Antibody Fv design against a Pantoea Mrr domain protein

The target is a restriction endonuclease type IV Mrr domain-containing protein from Pantoea, possibly one domain of it.

Target sequence: MNSSDQAVISATSFTQAATLLEQSSRAHVQLSWNISGDEFFRLVNLVKQGSEMSIEKEEDVFWLTQK

Starting heavy chain (HC) and light chain (LC), each numbered sequentially: VH: EVQLQESGPSLVKPSQTLSLTCSVTGVSVKDENWNWIRKFPGNKFEYMGYILYNGLTIYNPSLKSRISFTRDTSKNQFYLKLNSVTTEDTATYYCAIMEEGIWGAGTTVTVSS VL: DVVMTQSPVSLPVSLGDQASISCRSSQSVLDSNGNTILHWFLQKPGQSPKLLIYKVSNRASGVPDRFSGSGSGTDFTFKISRVEAEDLGVYFCFQFPQPLWTFGGGTKLEIK

A model of the two together, with the target as the first chain:
Amino acid sequence: MNSSDQAVISATSFTQAATLLEQSSRAHVQLSWNISGDEFFRLVNLVKQGSEMSIEKEEDVFWLTQK
Amino acid sequence: EVQLQESGPSLVKPSQTLSLTCSVTGVSVKDENWNWIRKFPGNKFEYMGYILYNGLTIYNPSLKSRISFTRDTSKNQFYLKLNSVTTEDTATYYCAIMEEGIWGAGTTVTVSS
Amino acid sequence: DVVMTQSPVSLPVSLGDQASISCRSSQSVLDSNGNTILHWFLQKPGQSPKLLIYKVSNRASGVPDRFSGSGSGTDFTFKISRVEAEDLGVYFCFQFPQPLWTFGGGTKLEIK
């Protein structure tokens, strides 16, 4: 299966995911840790504040993707 | 001030679809993350799921085959459909913004022949 | 999946008494800094639930200081130092171990 032109990164912590989001990375970022609801809604709020990324779900896995 | 109000039928027959509406004032439905929760007789709560500000839905796996959420930004409402109900779906249903601690007053639905 | 157990199921008190409610979780739920997460809300008859305590021990806005929470790991306690009539209702613990909320079974605080 072919990926898009985006790099694919597996984020393993809230800090890594937040950093990638702040950098407005063109990566397709998988949220790959046992994310708590608190962390999840913190990420949702960070994504909401930004303009270039969105939070998506594919097959019960959460991703940060370019809009 | 943000206010939420649930509405829909108080009585539904088994095998039918339960449809509920959450009407929102004080904030746009597109600007928050919206939740449905139900409380069974005996004070047992069950979280049903979310519809996020961007329209993404997240459902409780125990309900995922029967449940759907939608919203209508022009009416400032969001909706719950629960298919194929049984008497075990008898509960008070709440809409909420959980991270703000804002809940509707709840609407009681009885599933009975 | 996380299972939460509250005790007691019913807690009769006199006004002015201290009240203490226990909540135990089958798994520890942590934030990204390793801090334990557990929350408490109150539902009075005919009213919407109200958040009282978040992240174990932090009082929500407008919640009186007679309400407190403590605990760590899987064992948590909620206390009211002096029960007032307005405190009557059902208290619930809850956690957010994934983007789905998990609730305790409730403790009814009632007057003897």
């Amino acid at each position: 299966m072919n990926s898009s032109d985006q790099a694919v990164i597996s984020a393993t912590s809230f800090t890594q995911a937040a950093t990638l989001l702040e950098q407005s990375s063109r990566a397709h970022v998988q949220l790959s840790w046992n994310i708590s609801g608190d962390e999840f809604f913190r990420l949702v709020n960070l994504v909401k504040q930004g303009s270039e990324m969105s939070i998506e779900k594919e097959e019960d896995v959460f991703w940060l993707t370019q809009k | 001030e943000v206010q939420l109000q649930e509405s829909g039928p108080s009585l539904v027959k088994p095998s039918q679809t339960l449809s509920l509406t959450c009407s929102v004032t004080g904030v746009s439905v597109k600007d928050e993350n919206w939740n449905w929760i139900r409380k069974f007789p005996g004070n047992k709560f069950e979280y049903m799921g979310y519809i996020l500000y961007n329209g993404l839905t997240i459902y409780n796996p125990s309900l995922k085959s029967r449940i759907s959420f939608t919203r209508d930004t022009s009416k400032n409402q969001f909706y719950l459909k629960l298919n194929s109900v049984t008497t075990e779906d008898t509960a008070t249903y709440y809409c909420a913004i959980m991270e703000e601690g804002i809940w509707g007053a709840g609407t009681t639905v009885t599933v009975s022949s | 999946d996380v299972v939460m157990t509250q005790s007691p199921v019913s807690l009769p008190v006199s006004l002015g008494d201290q009240a203490s409610i226990s909540c135990r979780s089958s798994q520890s739920v942590l934030d990204s800094n390793g801090n334990t997460i557990l929350h408490w809300f109150l539902q009075k008859p005919g009213q919407s639930p109200k958040l009282l305590i978040y992240k174990v021990s932090n009082r929500a806005s407008g919640v009186p200081d007679r309400f407190s929470g403590s605990g760590s790991g899987t064992d948590f306690t909620f206390k009211i130092s002096r029960v007032e009539a307005e405190d009557l209702g059902v208290y619930f613990c809850f956690q957010f171990p994934q983007p789905l909320w998990t609730f305790g079974g409730g403790t009814k605080l009632e007057i003897k």

All structures and outcomes here are computed predictions, untested by experiment.

Trial 1. The swap is F to Y at LC position 96, in CDR-L3. F96 rests against target G37 and F41, and its backbone hydrogen bonds to that of G37. The variant ranks about level with the starting design, which remains the current lead. Y96 keeps the backbone bond and trades target F41 for D38, suggesting that the ring's exact placement matters little.

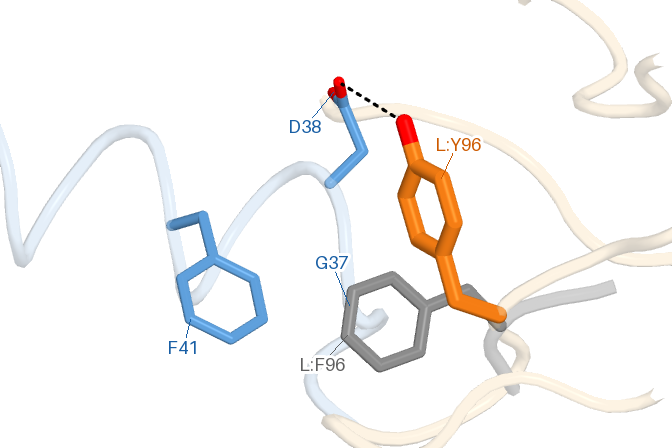
LC F to Y at position 96, with the old side chain in gray, the new one in orange, and target G37, D38 and F41 in blue. Only one of the repeated predictions is pictured each time, with dashes for its possible hydrogen bonds; the text counts only contacts that most of the models share.

Trial 2. LC position 98 goes from Q to L. The glutamine, in CDR-L3, only grazes target N34, I35 and G37. This design ranks higher and becomes the current lead. L98 lies against target F40 and F62, while HC I58 and LC P99 give up contact with F40. A nonpolar side chain probably suits these aromatic rings better than an amide does.

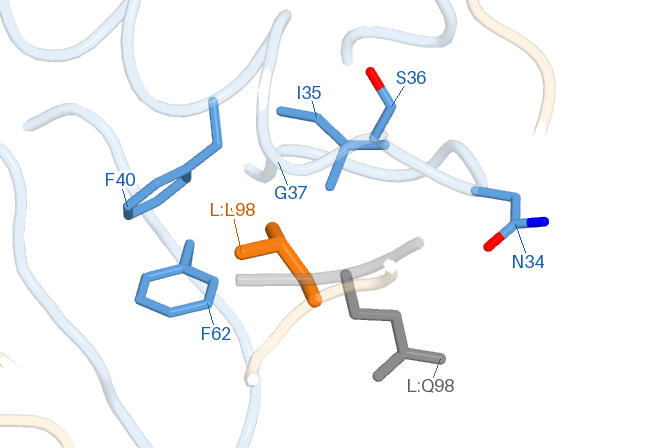
LC Q to L at position 98, shown with target I35, G37, F40 and F62.

Trial 3. In CDR-H2, the swap is I to D at HC position 58, where isoleucine touches target K57 and F62. The change is predicted to stabilize the complex and is carried forward. D58 forms a salt bridge with K57, and this charge pairing is the likely gain. Elsewhere, LC S32 picks up contact with target S13 and a hydrogen bond to the F14 backbone.

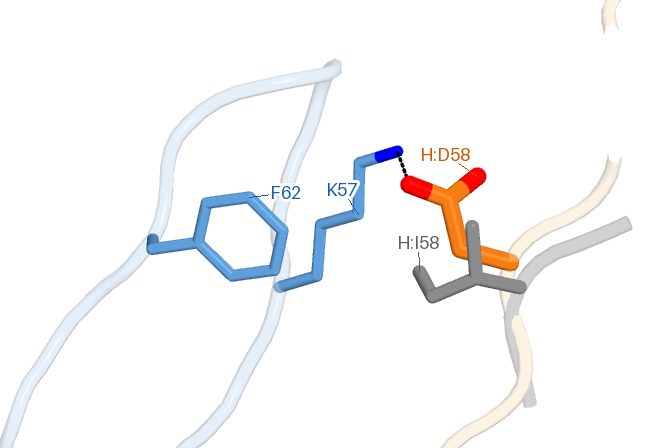
HC I to D at position 58, shown with target K57 and F62.

Trial 4. LC position 32, in CDR-L1, changes from S to L. The serine touches target S13 and W33 and hydrogen bonds to E39 and the F14 backbone. The result scores far below the current lead. L32 presses against target F14, E39 and R42 without those hydrogen bonds. The site appears to need a small polar group, which extra nonpolar bulk cannot replace.

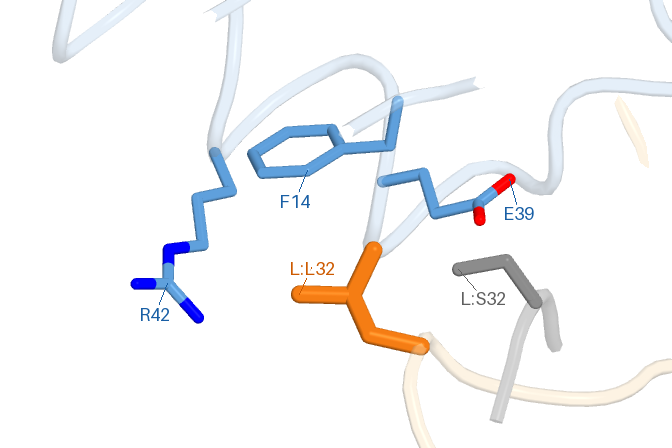
LC S to L at position 32, with the old binder overlaid on the new pose beside target F14, E39 and R42.

Trial 5. The swap is P to I at LC position 99, a CDR-L3 residue that now has no consistent target contact. It is predicted to be tolerated, with little change in rank, and the current lead stands. I99 finds no lasting partner either, which may be why the exchange makes so little difference.

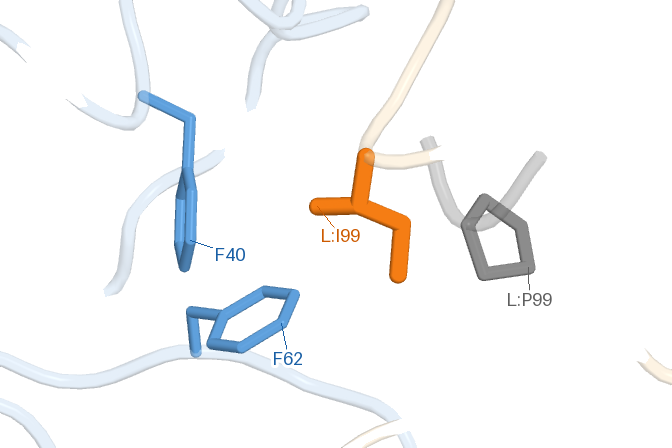
LC P to I at position 99, shown with target F40 and F62.

Trial 6. Three LC swaps come together: N to D at position 35, F to S at position 96 and P to I at position 99. Only F96 consistently meets the target, through packing and a backbone hydrogen bond at G37. The combination scores above the current lead, and all three swaps are kept. S96 retains the backbone bond, LC W101 now reaches target G37, and D35 and I99 have no regular partners. The smaller serine may make room for the tryptophan, but no single swap can be credited, and I99 alone is neutral in trial 5.

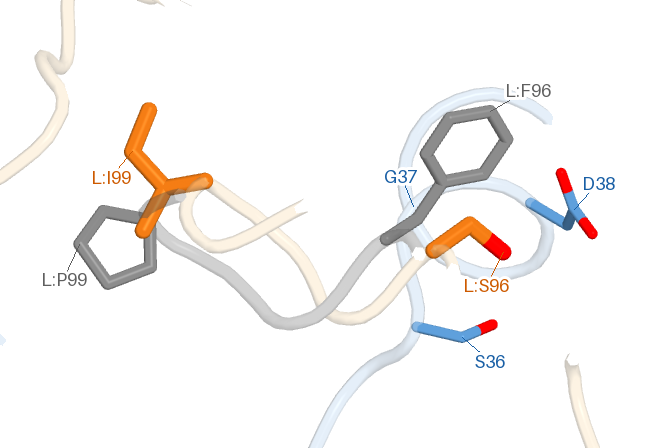
LC F to S at position 96 and P to I at position 99, shown with target S36, G37 and D38.

Trial 7. HC position 33, in CDR-H1, goes from N to T. The asparagine sits against target F41 and hydrogen bonds to N45. The swap is predicted to be strongly damaging. T33 still touches F41, but neither it nor HC E99 bonds to N45, and HC L52 loses F41. Threonine is shorter and branched, so it may be unable to support this polar network.

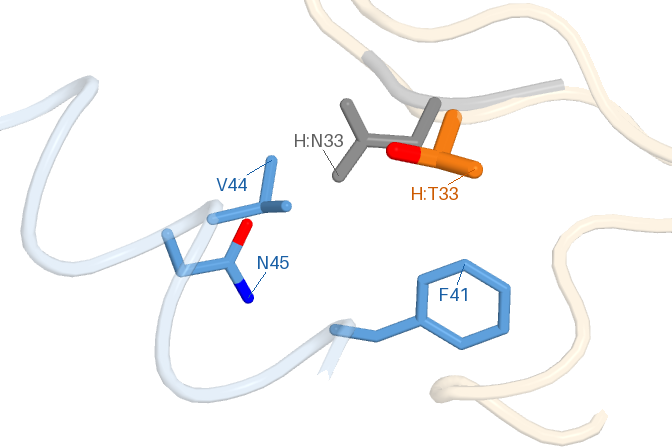
HC N to T at position 33, shown with target F41, V44 and N45.

Trial 8. The LC takes V to L at position 29, I to L at position 37 and L to Q at position 98. V29 has no persistent contact, I37 brushes target S36, and L98 shares a backbone hydrogen bond with target I35. The design ranks much lower. L29 stays unengaged and L37 meets target D38, while Q98 loses the backbone bond and LC S32 loses its bond to target F14. A cost from restoring glutamine would agree with trial 2, though the other swaps may also shift CDR-L1.

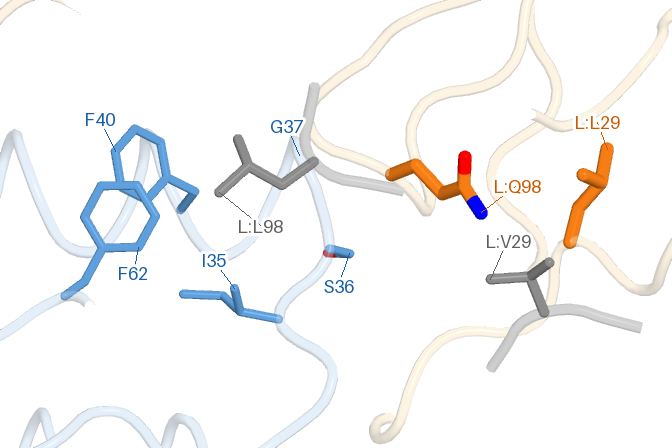
LC L to Q at position 98 and V to L at position 29, shown with target I35, G37, F40 and F62.

Trial 9. This trial combines N to G at HC position 54, D to N at HC position 58 and S to N at LC position 32. On the target, the old residues bond respectively to the I55 backbone, to K57, and to F14 and E39. Together the swaps are expected to hurt considerably. G54 loses contact, N58 replaces the salt bridge with a hydrogen bond, and N32 bonds only through its backbone to E39. Polar contacts thin out on both chains, a plausible cause that cannot be divided among the swaps.

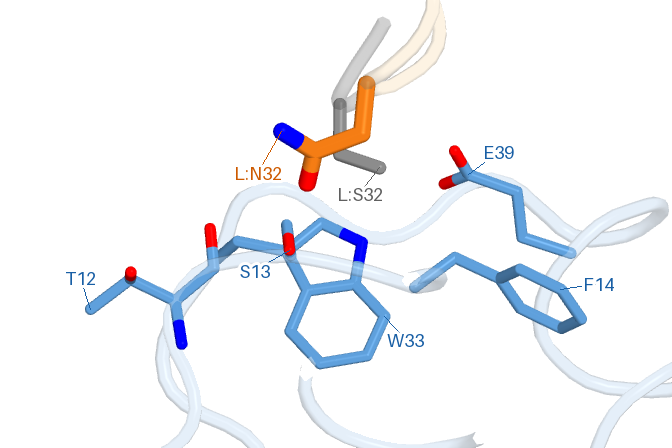
LC S to N at position 32, shown with target S13, F14, W33 and E39.

Trial 10. The swap is L to F at HC position 52, where CDR-H2 nestles against target F40, F41 and V44. The variant scores far below the current lead. F52 touches the same residues, so the contacts do not explain the drop. A larger, rigid ring may fit this helix face poorly.

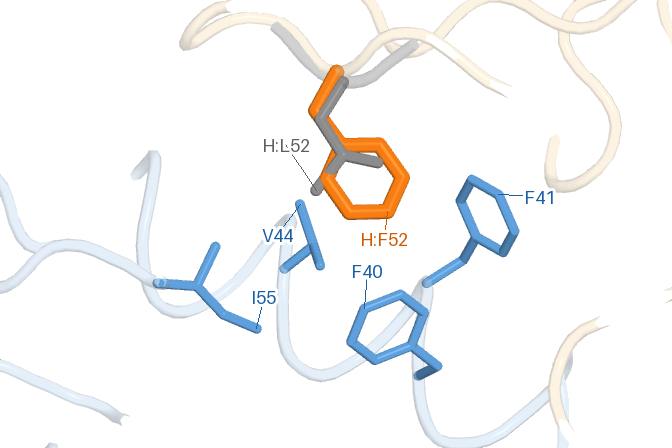
HC L to F at position 52, shown with target F40, F41, V44 and I55.

Trial 11. LC position 97 changes from P to A. The proline has only glancing contact with target I35 and S36. This design ranks lower. A97 skims the same residues and G37, so the contacts offer little explanation. Proline restricts the backbone and may hold CDR-L3 in a useful shape.

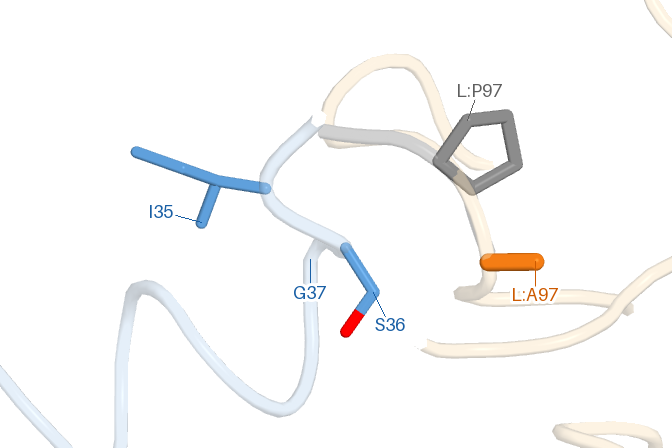
LC P to A at position 97, shown with target I35, S36 and G37.

Trial 12. The HC takes N to L at position 35, Y to I at position 50 and D to H at position 58. N35 grazes target F41, Y50 covers F40 and F41, and D58 pairs with target K57. The set is predicted to destabilize the complex. L35 settles against F41 and I50 keeps both rings, but HC L52 loses F41, and H58 touches target F62 with no salt bridge. The lost charge pair is a likely contributor, though it is not isolated here.

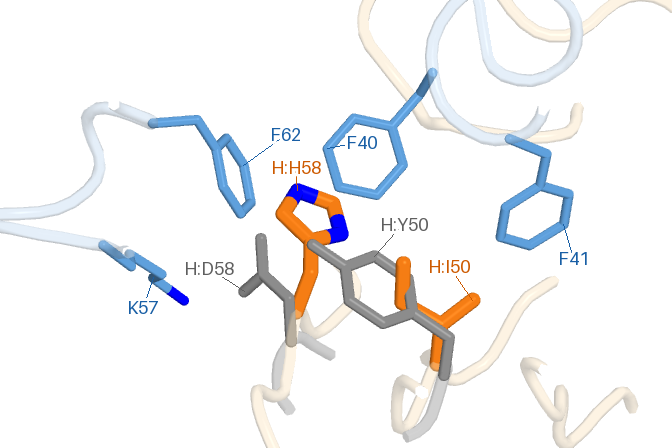
HC Y to I at position 50 and D to H at position 58, shown with target F40, F41, K57 and F62.

Trial 13. The swaps are N to L at HC position 33, D to R at LC position 31 and H to K at LC position 39. N33 engages target F41 and N45, D31 lies against the similarly charged target E39, and H39 scarcely reaches target D38. The design ranks far lower. Its placement on the target is too uncertain to assign contacts. Positive charges might seem suited to this acidic patch, but their effect cannot be separated from the loss of N33.

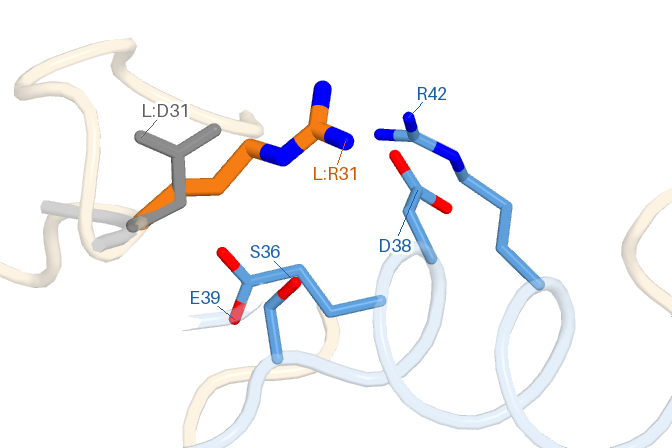
LC D to R at position 31, shown with target S36, D38, E39 and R42.

Trial 14. HC position 56, in CDR-H2, goes from L to N. The leucine lies across target E56, K57 and F62. The swap is expected to hurt. N56 hydrogen bonds to target E56 and the I55 backbone, while HC N54 loses its own bond to I55. The new bonds seem to displace an existing one without repaying the lost nonpolar contact.

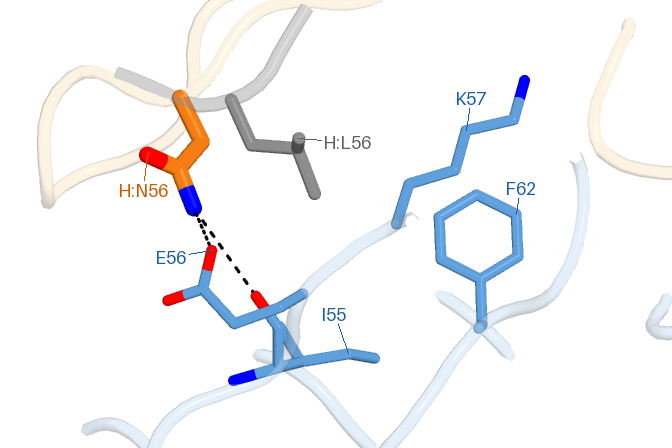
HC L to N at position 56, shown with target I55, E56, K57 and F62.

Trial 15. The HC takes N to M at position 33, L to Q at position 56 and D to Q at position 58. N33 meets target F41 and N45, L56 spans target E56, K57 and F62, and D58 pairs with K57. The result scores far below the current lead. M33 touches target F40, and the bonds to N45 disappear. Q56 bonds to target E56 and the I55 and K57 backbones, while Q58 hydrogen bonds to K57. These additions apparently cannot offset the lost salt bridge and the disruption around F41 and N45.

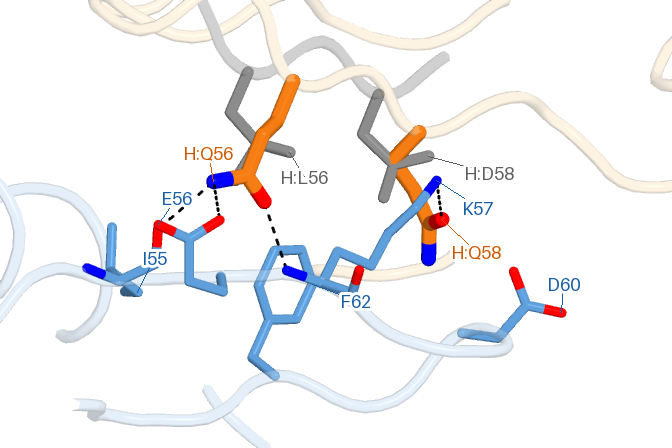
HC L to Q at position 56 and D to Q at position 58, shown with target I55, E56, K57 and F62.

The best design comes from trial 6 and ranks far higher than the start. Its HC carries I to D at position 58. Its LC carries N to D at position 35, F to S at position 96, Q to L at position 98 and P to I at position 99.

Final sequence: VH: EVQLQESGPSLVKPSQTLSLTCSVTGVSVKDENWNWIRKFPGNKFEYMGYILYNGLTDYNPSLKSRISFTRDTSKNQFYLKLNSVTTEDTATYYCAIMEEGIWGAGTTVTVSS VL: DVVMTQSPVSLPVSLGDQASISCRSSQSVLDSNGDTILHWFLQKPGQSPKLLIYKVSNRASGVPDRFSGSGSGTDFTFKISRVEAEDLGVYFCFQSPLILWTFGGGTKLEIK

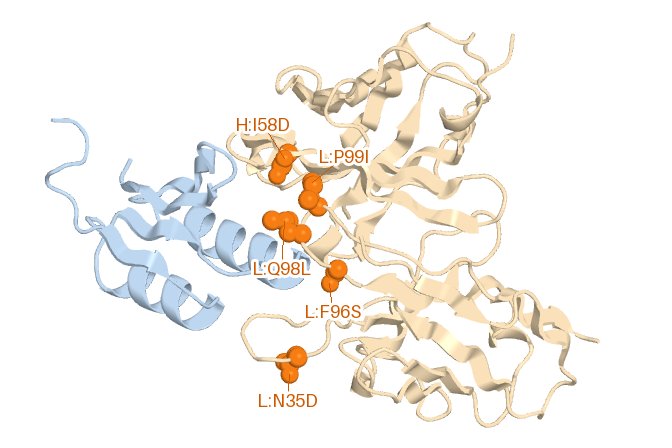
The final complex, with the target in pale blue, the binder in pale orange and side chains that differ from the start as orange spheres.

The predictions favor a binder that covers target F40, F41 and V44 with HC Y50, L52 and Y53, and surrounds that patch with well-placed polar groups. These are asparagine at HC 33 for target N45, aspartate at HC 58 for target K57, and serine at LC 32 for target E39 and the F14 backbone. Leucine is preferred at HC 56, over the target strands, and at LC 98, beside a proline at LC 97. LC 96 bonds to target G37 through its backbone and, like LC 99, accepts different side chains. The predictions disfavor phenylalanine at HC 52, a larger residue at LC 32, replacing HC N33, removing the charge at HC 58, and exchanging the leucines at HC 56 and LC 98 for amides, even where new hydrogen bonds form.